The target is beta-phosphoglucomutase from Flavobacteriales.

Target sequence: MKALIFDLDGVIVTTEHNHFIAWKRTAESLGIPFEEEHNELLKGVSRVDSLKKILELGSKTISTEEFDALLISKNDFYVDSIQDLNQSDLLPGVLSLLQEARSKGIKLGIGSSSKNANFILKLLKIDHFFDVVIDGNGVEHPKPHPEVFLNGAKALSLAPAECIVFEDAASGITAAKAGGFIAIAVGNPNIADMADTYFNDLTEFSLEAYA

Starting minibinder sequence: SGLFDELFAEMYAMFGELLEIVEAEENPEARRQMLRLHRRYLGYFEDDLRALQARGEQYPEITDEELREEFMRLKRAYRFLVLKKFAEIRAANQ

A model of the two together, with the target as the first chain:
């Protein structure tokens, strides 16, 4: 095992509530009631597909111009809402794992659906740990397509089988397995059976077990 | 290289036209809010255009025509959104 590749949201940090509020504001601006149960449909889904799902929920049709503007406006609100992120927001075991992997020469990557991945990593002051960051802008085909993780492995000059992917969403586990990665589910017991291994959080993960 | 020099120039030209609207606003508080918005959204568009440029470099099968069409979608969306936000700022300061 030569690299660890992390999804960002739900693995490194969670900004799920910030996304929920941003999508709720977007849906309500279209006259579509949107609550936490509707938000379950959006977990692990790209920004574009999320808005498509919201429009389907409300049986709404809008122009391409309005569609693109809503994506920009949602992102602006979301980015503003996360300005105060800091290292205390890192999920358990993340920082110590990043430090241990670096000290052992293990490569570190991010494979995220978010276009804000680099910004978030800088707010958390962990950007310097990562050898590669593939974000929502760096792929043509979003999760569950394996492209995000394949691009990460390619940038590291490693085969997928030499890399572990950490994910908390069904679409991400599907992407990792389709790409030939070792897929570890973290923090979401509902997808444990889809993955090669499951942990409640990264304090339970051992680099030595995969050496 | 020549394509994206043109696209960046088109982006800056559009935002220059939007800046003229900001500079013509007589209410000082509205003008200040519009200027902050203008700067922030120009930054977002710059980021999106750099991402499009990087994608064109990574996927050489994407044609210049396709890249220009993606740019035109971004341009229309940003113009629409910024003008809408300007109108909201002006209304809030009446």
């Amino acid at each position: 095992m030569k690299a660890l590749i992390f999804d960002l949201d739900g693995v490194i940090v969670t900004t799920e509530h910030n996304h929920f509020i941003a999508w709720k504001r977007t849906a309500e601006s279209l006259g579509i009631p949107f609550e936490e149960e509707h938000n379950e449909l959006l977990k692990g889904v790209s920004r574009v597909d999320s808005l498509k799902k919201i429009l389907e929920l409300g049986s709404k049709t809008i122009s391409t111009e309005e569609f693109d503007a809503l994506l920009i406006s949602k992102n602006d609100f979301y980015v503003d809402s996360i300005q105060d992120l800091n290292q205390s927001d890192l999920l358990p075991g993340v920082l110590s794992l990043l430090q241990e992997a670096r000290s052992k020469g293990i490569k570190l990557g991010i494979g995220s659906s978010s276009k804000n991945a680099n910004f978030i990593l800088k707010l958390l002051k962990i950007d310097h740990f990562f050898d590669v960051v593939i974000d929502g802008n760096g792929v043509e085909h979003p999760k569950p397509h394996p492209e995000v993780f394949l691009n990460g492995a390619k940038a590291l000059s490693l085969a997928p089988a030499e890399c572990i992917v950490f994910e908390d969403a069904a679409s991400g586990i599907t992407a990792a397995k389709a790409g030939g990665f070792i897929a570890i589910a973290v923090g979401n017991p509902n997808i444990a059976d889809m993955a090669d291994t499951y942990f409640n959080d990264l304090t339970e993960f051992s680099l030595e077990a995969y050496a | 290289s020549g394509l994206f020099d043109e696209l960046f120039a088109e982006m800056y030209a559009m935002f220059g036209e939007l800046l003229e609207i900001v500079e013509a606003e007589e209410n000082p508080e509205a003008r200040r809010q519009m200027l902050r918005l203008h700067r922030r959204y120009l930054g977002y568009f710059e980021d999106d255009l750099r991402a499009l440029q990087a994608r064109g470099e990574q996927y050489p099968e994407i044609t210049d025509e396709e890249l220009r069409e993606e740019f035109m979608r971004l341009k229309r969306a940003y113009r629409f959104l910024v003008l809408k936000k300007f109108a909201e700022i002006r209304a809030a300061n009446q």

Every structure and binding outcome described here is computed rather than measured.

## Trial 1: R55N and A77L

With R55N and A77L, the design is expected to be a much weaker binder than the starting sequence, which remains the template, the best design so far. The binder's Arg55, in helix 2, only grazes target Glu140, while its Ala77, in helix 3, rests against target Asp68. The variant cannot be placed reliably on the target. Leucine may be too bulky for the alanine's space, but the two effects cannot be separated.

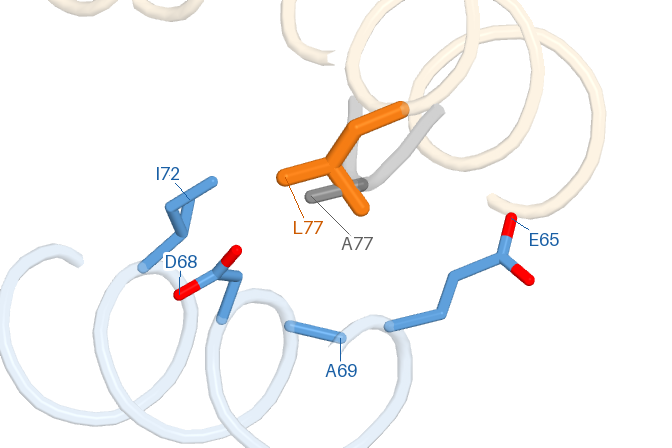
A77L with target Glu65, Asp68, Ala69 and Ile72, showing the old side chain in gray, the new in orange and the target's residues in blue. Each close-up shows one of several predicted models, with close polar atoms joined by dashes; the text counts only contacts that most of the models share.

## Trial 2: A77K

A77K alone is expected to make a far weaker binder. Lysine might seem a natural partner for target Asp68, yet the alanine's close contact gives way to an uncertain binding arrangement. Position 77 probably has room only for a small side chain, which would also fit the leucine result.

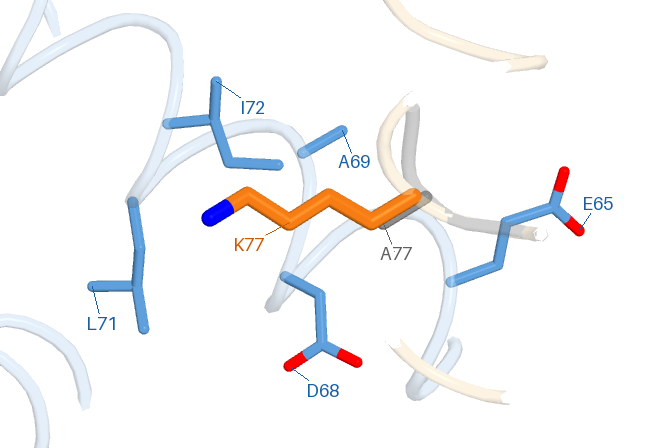
A77K laid onto the earlier design's pose, with target Glu65, Asp68, Ala69, Leu71 and Ile72.

## Trial 3: F80M

The mutation F80M, in helix 3, gives what is expected to be a much weaker binder. The template's Phe80 lies against target Glu65 and Ala69; with methionine, no dependable complex emerges. Methionine is also hydrophobic, but its flexible chain may be a poor substitute for a broad, rigid ring.

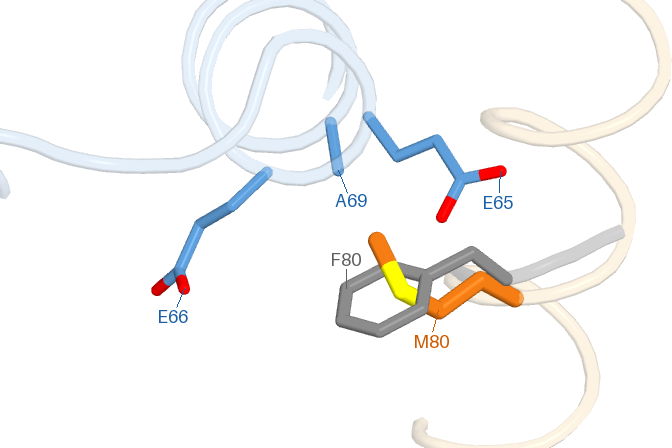
F80M with target Glu65, Glu66 and Ala69.

## Trial 4: A51V

With A51V, in helix 2, the design is expected to be a stronger binder, and it becomes the template. The binder's Ala51 scarcely reaches target Asn137, whereas valine settles against this loop residue. Its extra methyl groups probably fill a small gap. Even a polar residue such as asparagine offers surface for close packing.

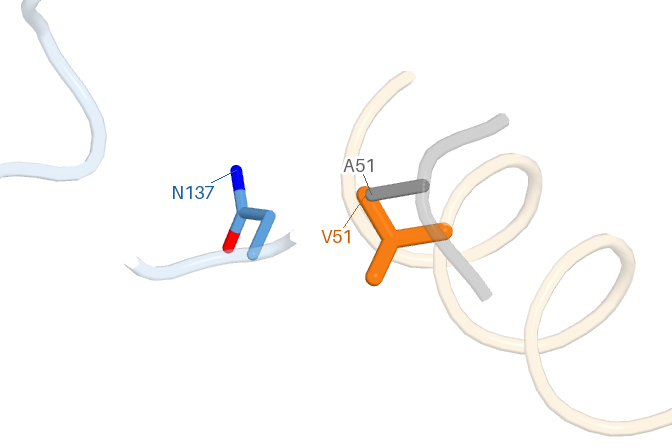
A51V with target Asn137.

## Trial 5: R40E and I62K

Together, R40E and I62K are expected to yield a far weaker binder, so the template stands. Its Arg40, in helix 2, forms salt bridges with target Asp76 and Asp80, and its loop residue Ile62 brushes target Glu140. The variant has no trustworthy placement. Glutamate facing aspartates is a plausible cause, though this pair cannot show which mutation is responsible.

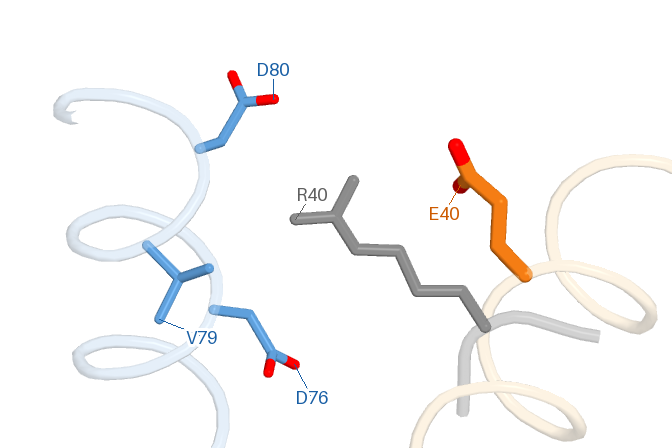
R40E with target Asp76, Val79 and Asp80.

## Trial 6: K85Q

K85Q, in helix 3, is expected to leave binding about the same and is not kept. The binder's Lys85 sits near target Arg25, positive beside positive. Glutamine removes that pairing and lightly touches target Ser73, while binder Leu81 gains contact with target Ala69. These changes look helpful, so the contacts do not readily explain the unchanged outcome.

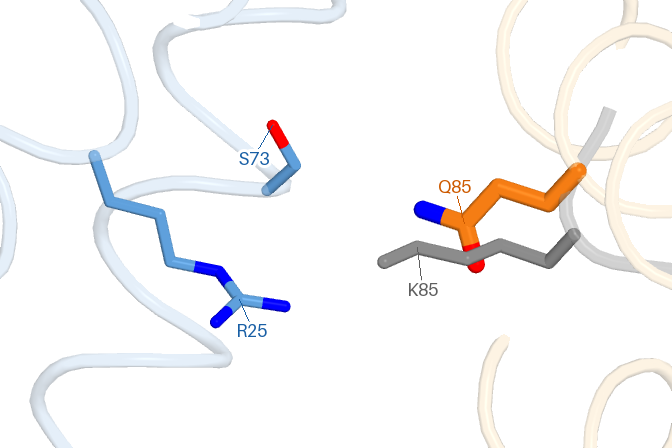
K85Q with target Arg25 and Ser73.

## Trial 7: Y41L and K85I

The variant carrying Y41L and K85I is expected to be a much weaker binder. In helix 2, the template's Tyr41 lies against target Ile72 and Asp76 and hydrogen-bonds to the latter. Leucine, lacking both ring and hydroxyl, keeps only a marginal contact with Ile72. The binder's Ile85 has no lasting partner, and its Arg40 loses the salt bridge to target Asp80. Losing tyrosine is the likelier cause, although it is not tested alone.

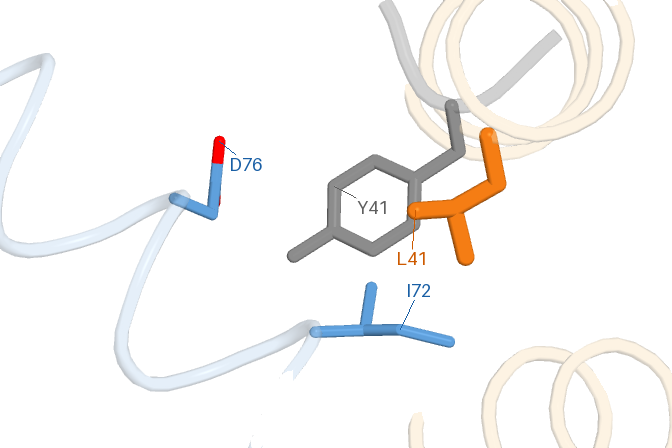
Y41L with target Ile72 and Asp76.

## Trial 8: R40E

On its own, R40E is expected to produce a far weaker binder. Where the binder's arginine paired with target Asp76 and Asp80, glutamate brings another negative charge, and the prediction no longer settles on a binding position. Repulsion is a reasonable inference, and this mutation would suffice to explain trial 5.

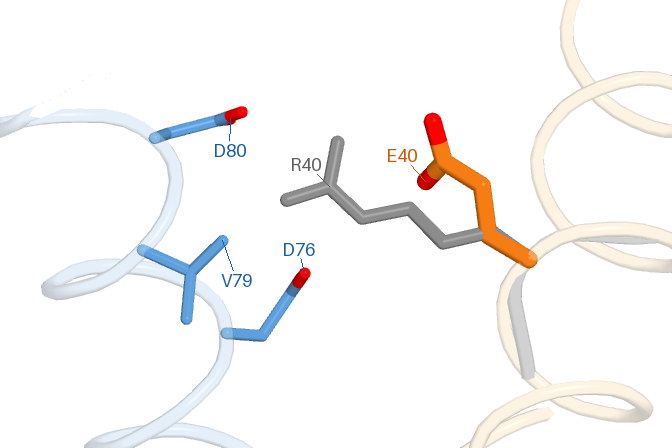
R40E laid onto the earlier design's pose, with target Asp76, Val79 and Asp80.

## Trial 9: F80I

For F80I, a much weaker binder is expected. The phenylalanine that covers target Glu65 and Ala69 becomes a shorter, branched residue, and the complex becomes uncertain. Taken with methionine, isoleucine suggests that hydrophobicity is not enough at binder position 80: the ring's size or flatness seems to matter.

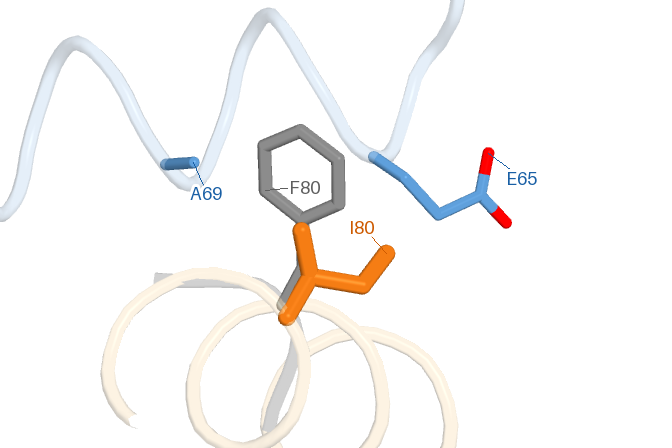
F80I with target Glu65 and Ala69.

## Trial 10: R40Q and Y59K

Combining R40Q with Y59K is expected to give a far weaker binder. The template's Arg40 pairs with target Asp76 and Asp80, while its loop residue Tyr59 leans on target Glu140 and hydrogen-bonds to target Glu147. No reliable arrangement is found for the variant, despite lysine's potential to attract those glutamates. The lost charge, the lost tyrosine or both could be responsible.

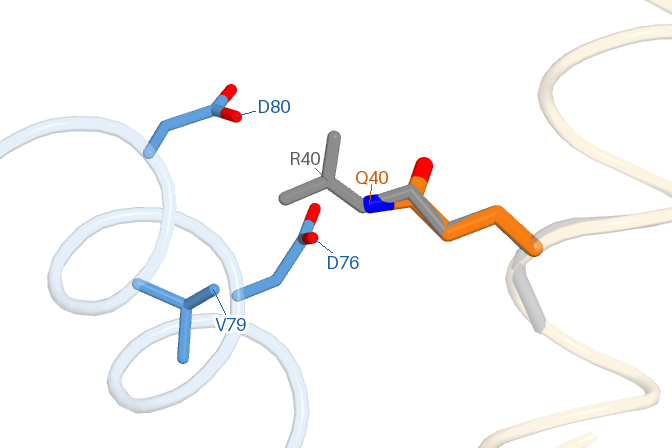
R40Q laid onto the earlier design's pose, with target Asp76, Val79 and Asp80.

## Trial 11: D5E and Y44H

The design with D5E and Y44H is expected to be a stronger binder, and both mutations enter the template. Binder position 5, in helix 1, makes no persistent target contact before or after. In helix 2, the binder's His44 touches and hydrogen-bonds to target Asp76, just as Tyr44 did. The contacts therefore do not explain the gain, and neither mutation can be credited alone.

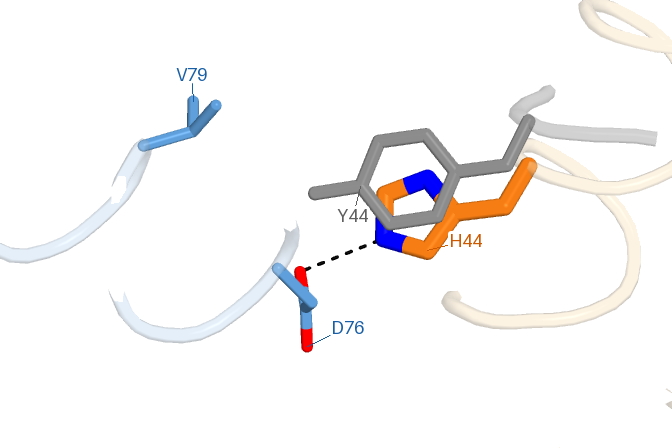
Y44H with target Asp76 and Val79.

## Trial 12: L19E

L19E is expected to make the binder neither appreciably stronger nor weaker, and the template keeps leucine. Neither side chain at this helix 1 position engages the target steadily, which probably explains why such a large chemical change matters so little.

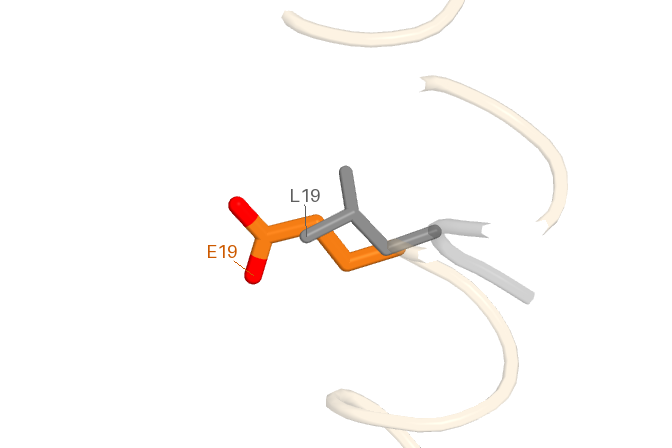
L19E, with no target residue close enough to be drawn.

## Trial 13: R40Q

With R40Q alone, the design is expected to be a much weaker binder. The template's Arg40 lies against target Asp76 and forms salt bridges with it and Asp80; the glutamine variant cannot be positioned with confidence. Glutamine is neutral, so repulsion cannot be the whole story at position 40. Arginine's positive charge, perhaps with its reach, appears necessary.

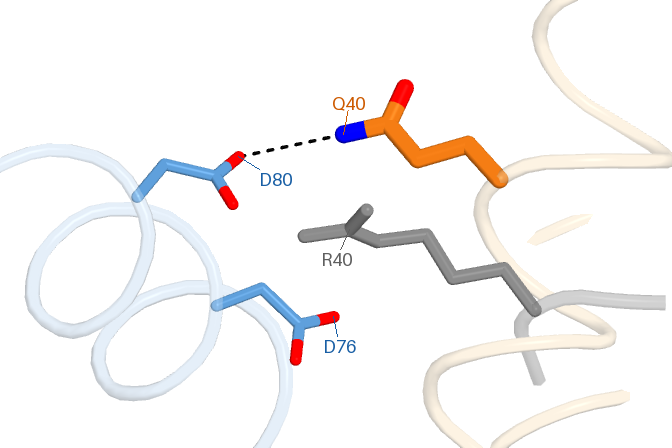
R40Q with target Asp76 and Asp80.

## Trial 14: I62K

By itself, I62K is expected to make a stronger binder, and it joins the template. Where isoleucine hardly met target Glu140, lysine forms a salt bridge. The binder's Gln58 also gains a hydrogen bond to the backbone of target Gly138, suggesting a closer fit along this target loop. In trial 5, R40E apparently masked a useful mutation.

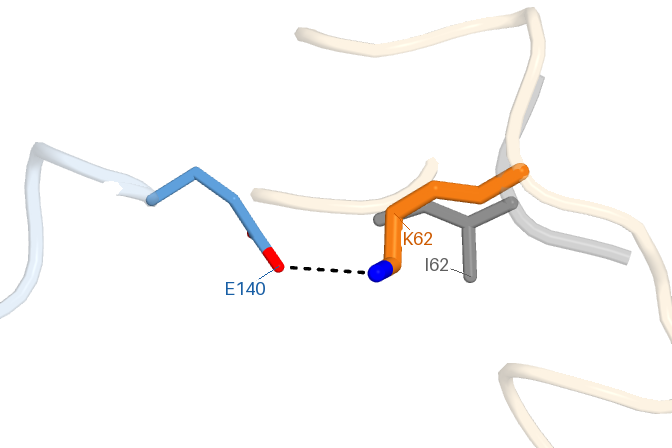
I62K with target Glu140.

## Trial 15: K62D

After K62D, a weaker binder is expected, so lysine stays. Aspartate loses the salt bridge to target Glu140 and finds no steady replacement. The binder's Arg55 also loses its own bridge to Glu140, and its Gln58 loses the bond to target Gly138. A short, negative side chain seems to suit this acidic site poorly and to unsettle its neighbours.

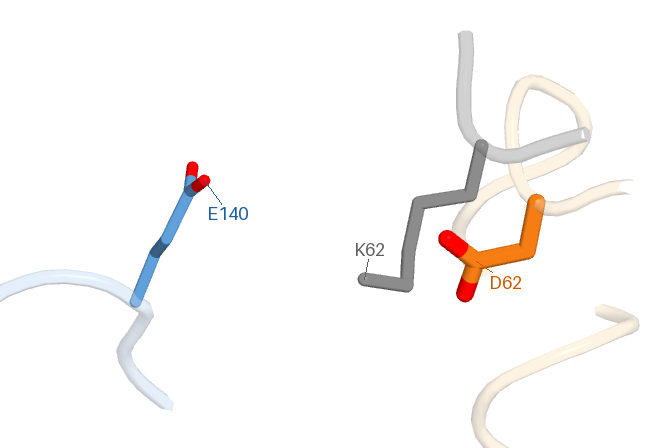
K62D with target Glu140.

## Trial 16: V51A and R73N

The pair V51A and R73N is expected to make a far weaker binder. Back as alanine, binder position 51 loses contact with target Asn137. In helix 3, the binder's Arg73 forms a salt bridge with target Asp68, which the shorter, neutral asparagine only skims. The links from binder Arg55 and Gln58 to target Glu140 and Gly138 also disappear. Trial 4 suggests that removing valine contributes, but the share due to R73N is unknown.

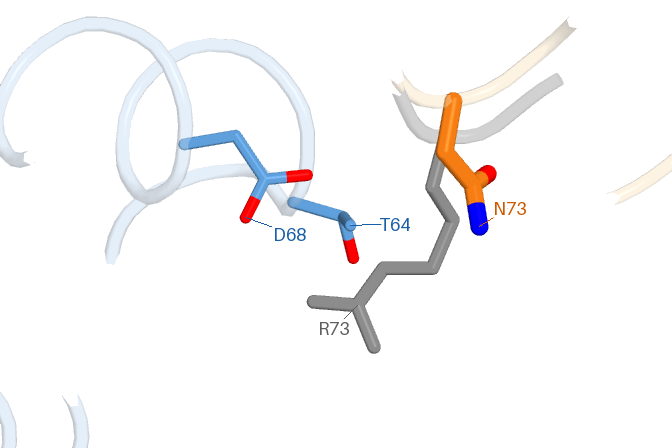
R73N with target Thr64 and Asp68.

## Trial 17: R55S and Y78E

With R55S and Y78E, a much weaker binder is expected. The template's Arg55 pairs with target Glu140 and hydrogen-bonds to the backbone of target Val139, while its Tyr78, in helix 3, rests on target Ile72. The variant's placement is unresolved. Serine is probably too short to replace arginine, and glutamate is a poor partner for isoleucine, so either mutation could be costly.

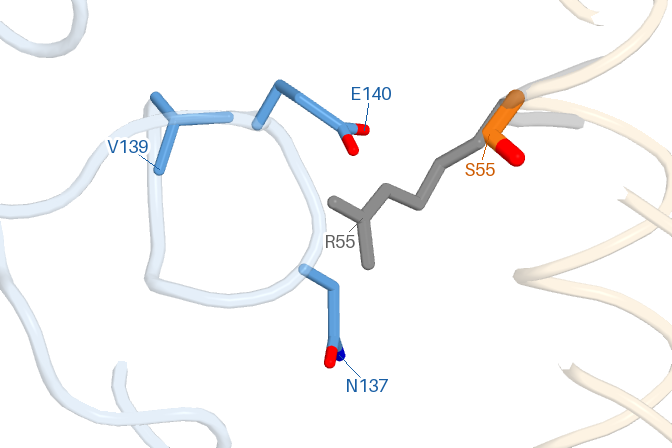
R55S laid onto the earlier design's pose, with target Asn137, Val139 and Glu140.

## Trial 18: F80E

The F80E variant is expected to be a far weaker binder, leaving the template unchanged. The template's Phe80 now lies against target Glu65 and Glu66, and replacing it gives no credible complex. Repulsion from these glutamates may contribute, but neutral replacements also fare badly, so loss of the ring is the likeliest common explanation.

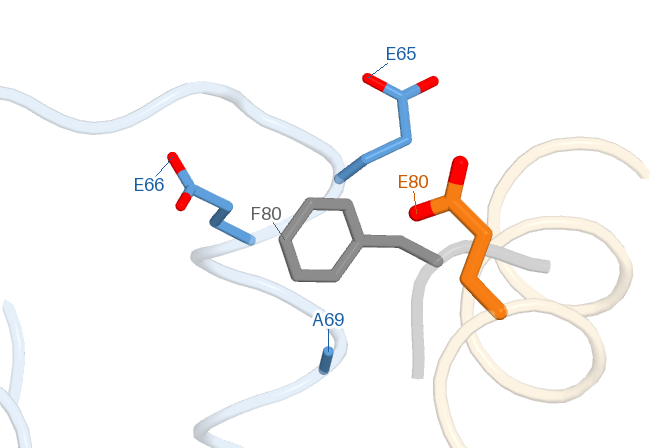
F80E with target Glu65, Glu66 and Ala69.

## What the target wants from a binder

The best design carries D5E, Y44H, A51V and I62K. Its interface is predicted with confidence, and it is expected to be a much stronger binder than the starting design.

Final sequence: SGLFEELFAEMYAMFGELLEIVEAEENPEARRQMLRLHRRYLGHFEDDLRVLQARGEQYPEKTDEELREEFMRLKRAYRFLVLKKFAEIRAANQ

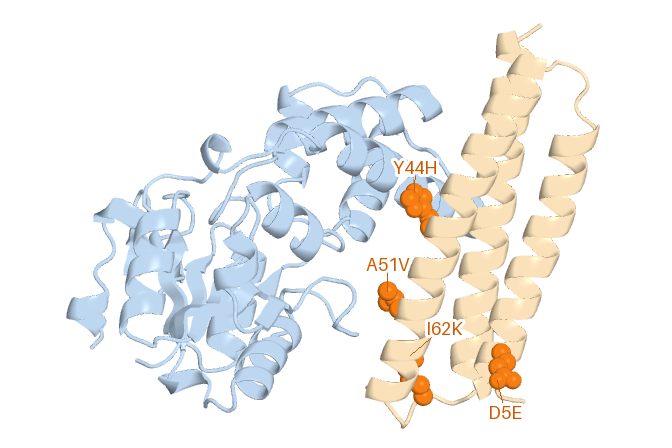
The final complex, with the target pale blue, the binder pale orange and the side chains that differ from the start as orange spheres.

The predictions favor long, positive side chains facing this largely acidic surface. Binder Arg40, opposite target Asp76 and Asp80, is the clearest case, and binder Lys62 helps at target Glu140. The binder's Arg55 and Arg73 fit the pattern, although they were changed only alongside other residues.

They also favor closely fitting shapes on the binder: phenylalanine at 80 against target Glu65 and Glu66, a small alanine at 77 against target Asp68, and valine at 51 against target Asn137. With less direct support, they favor keeping the binder's Tyr41 and His44 as hydrogen-bonding rings at target Asp76, its Tyr59 at target Glu140 and Glu147, and its Tyr78 and Leu81 over target Ile72.

The predictions argue against acidic residues at binder positions 40, 62 and 80, neutral glutamine at 40, and nonaromatic substitutes for Phe80. Positive charge is not favored everywhere, as lysine at 77 shows: it appears to help only where the side chain also fits.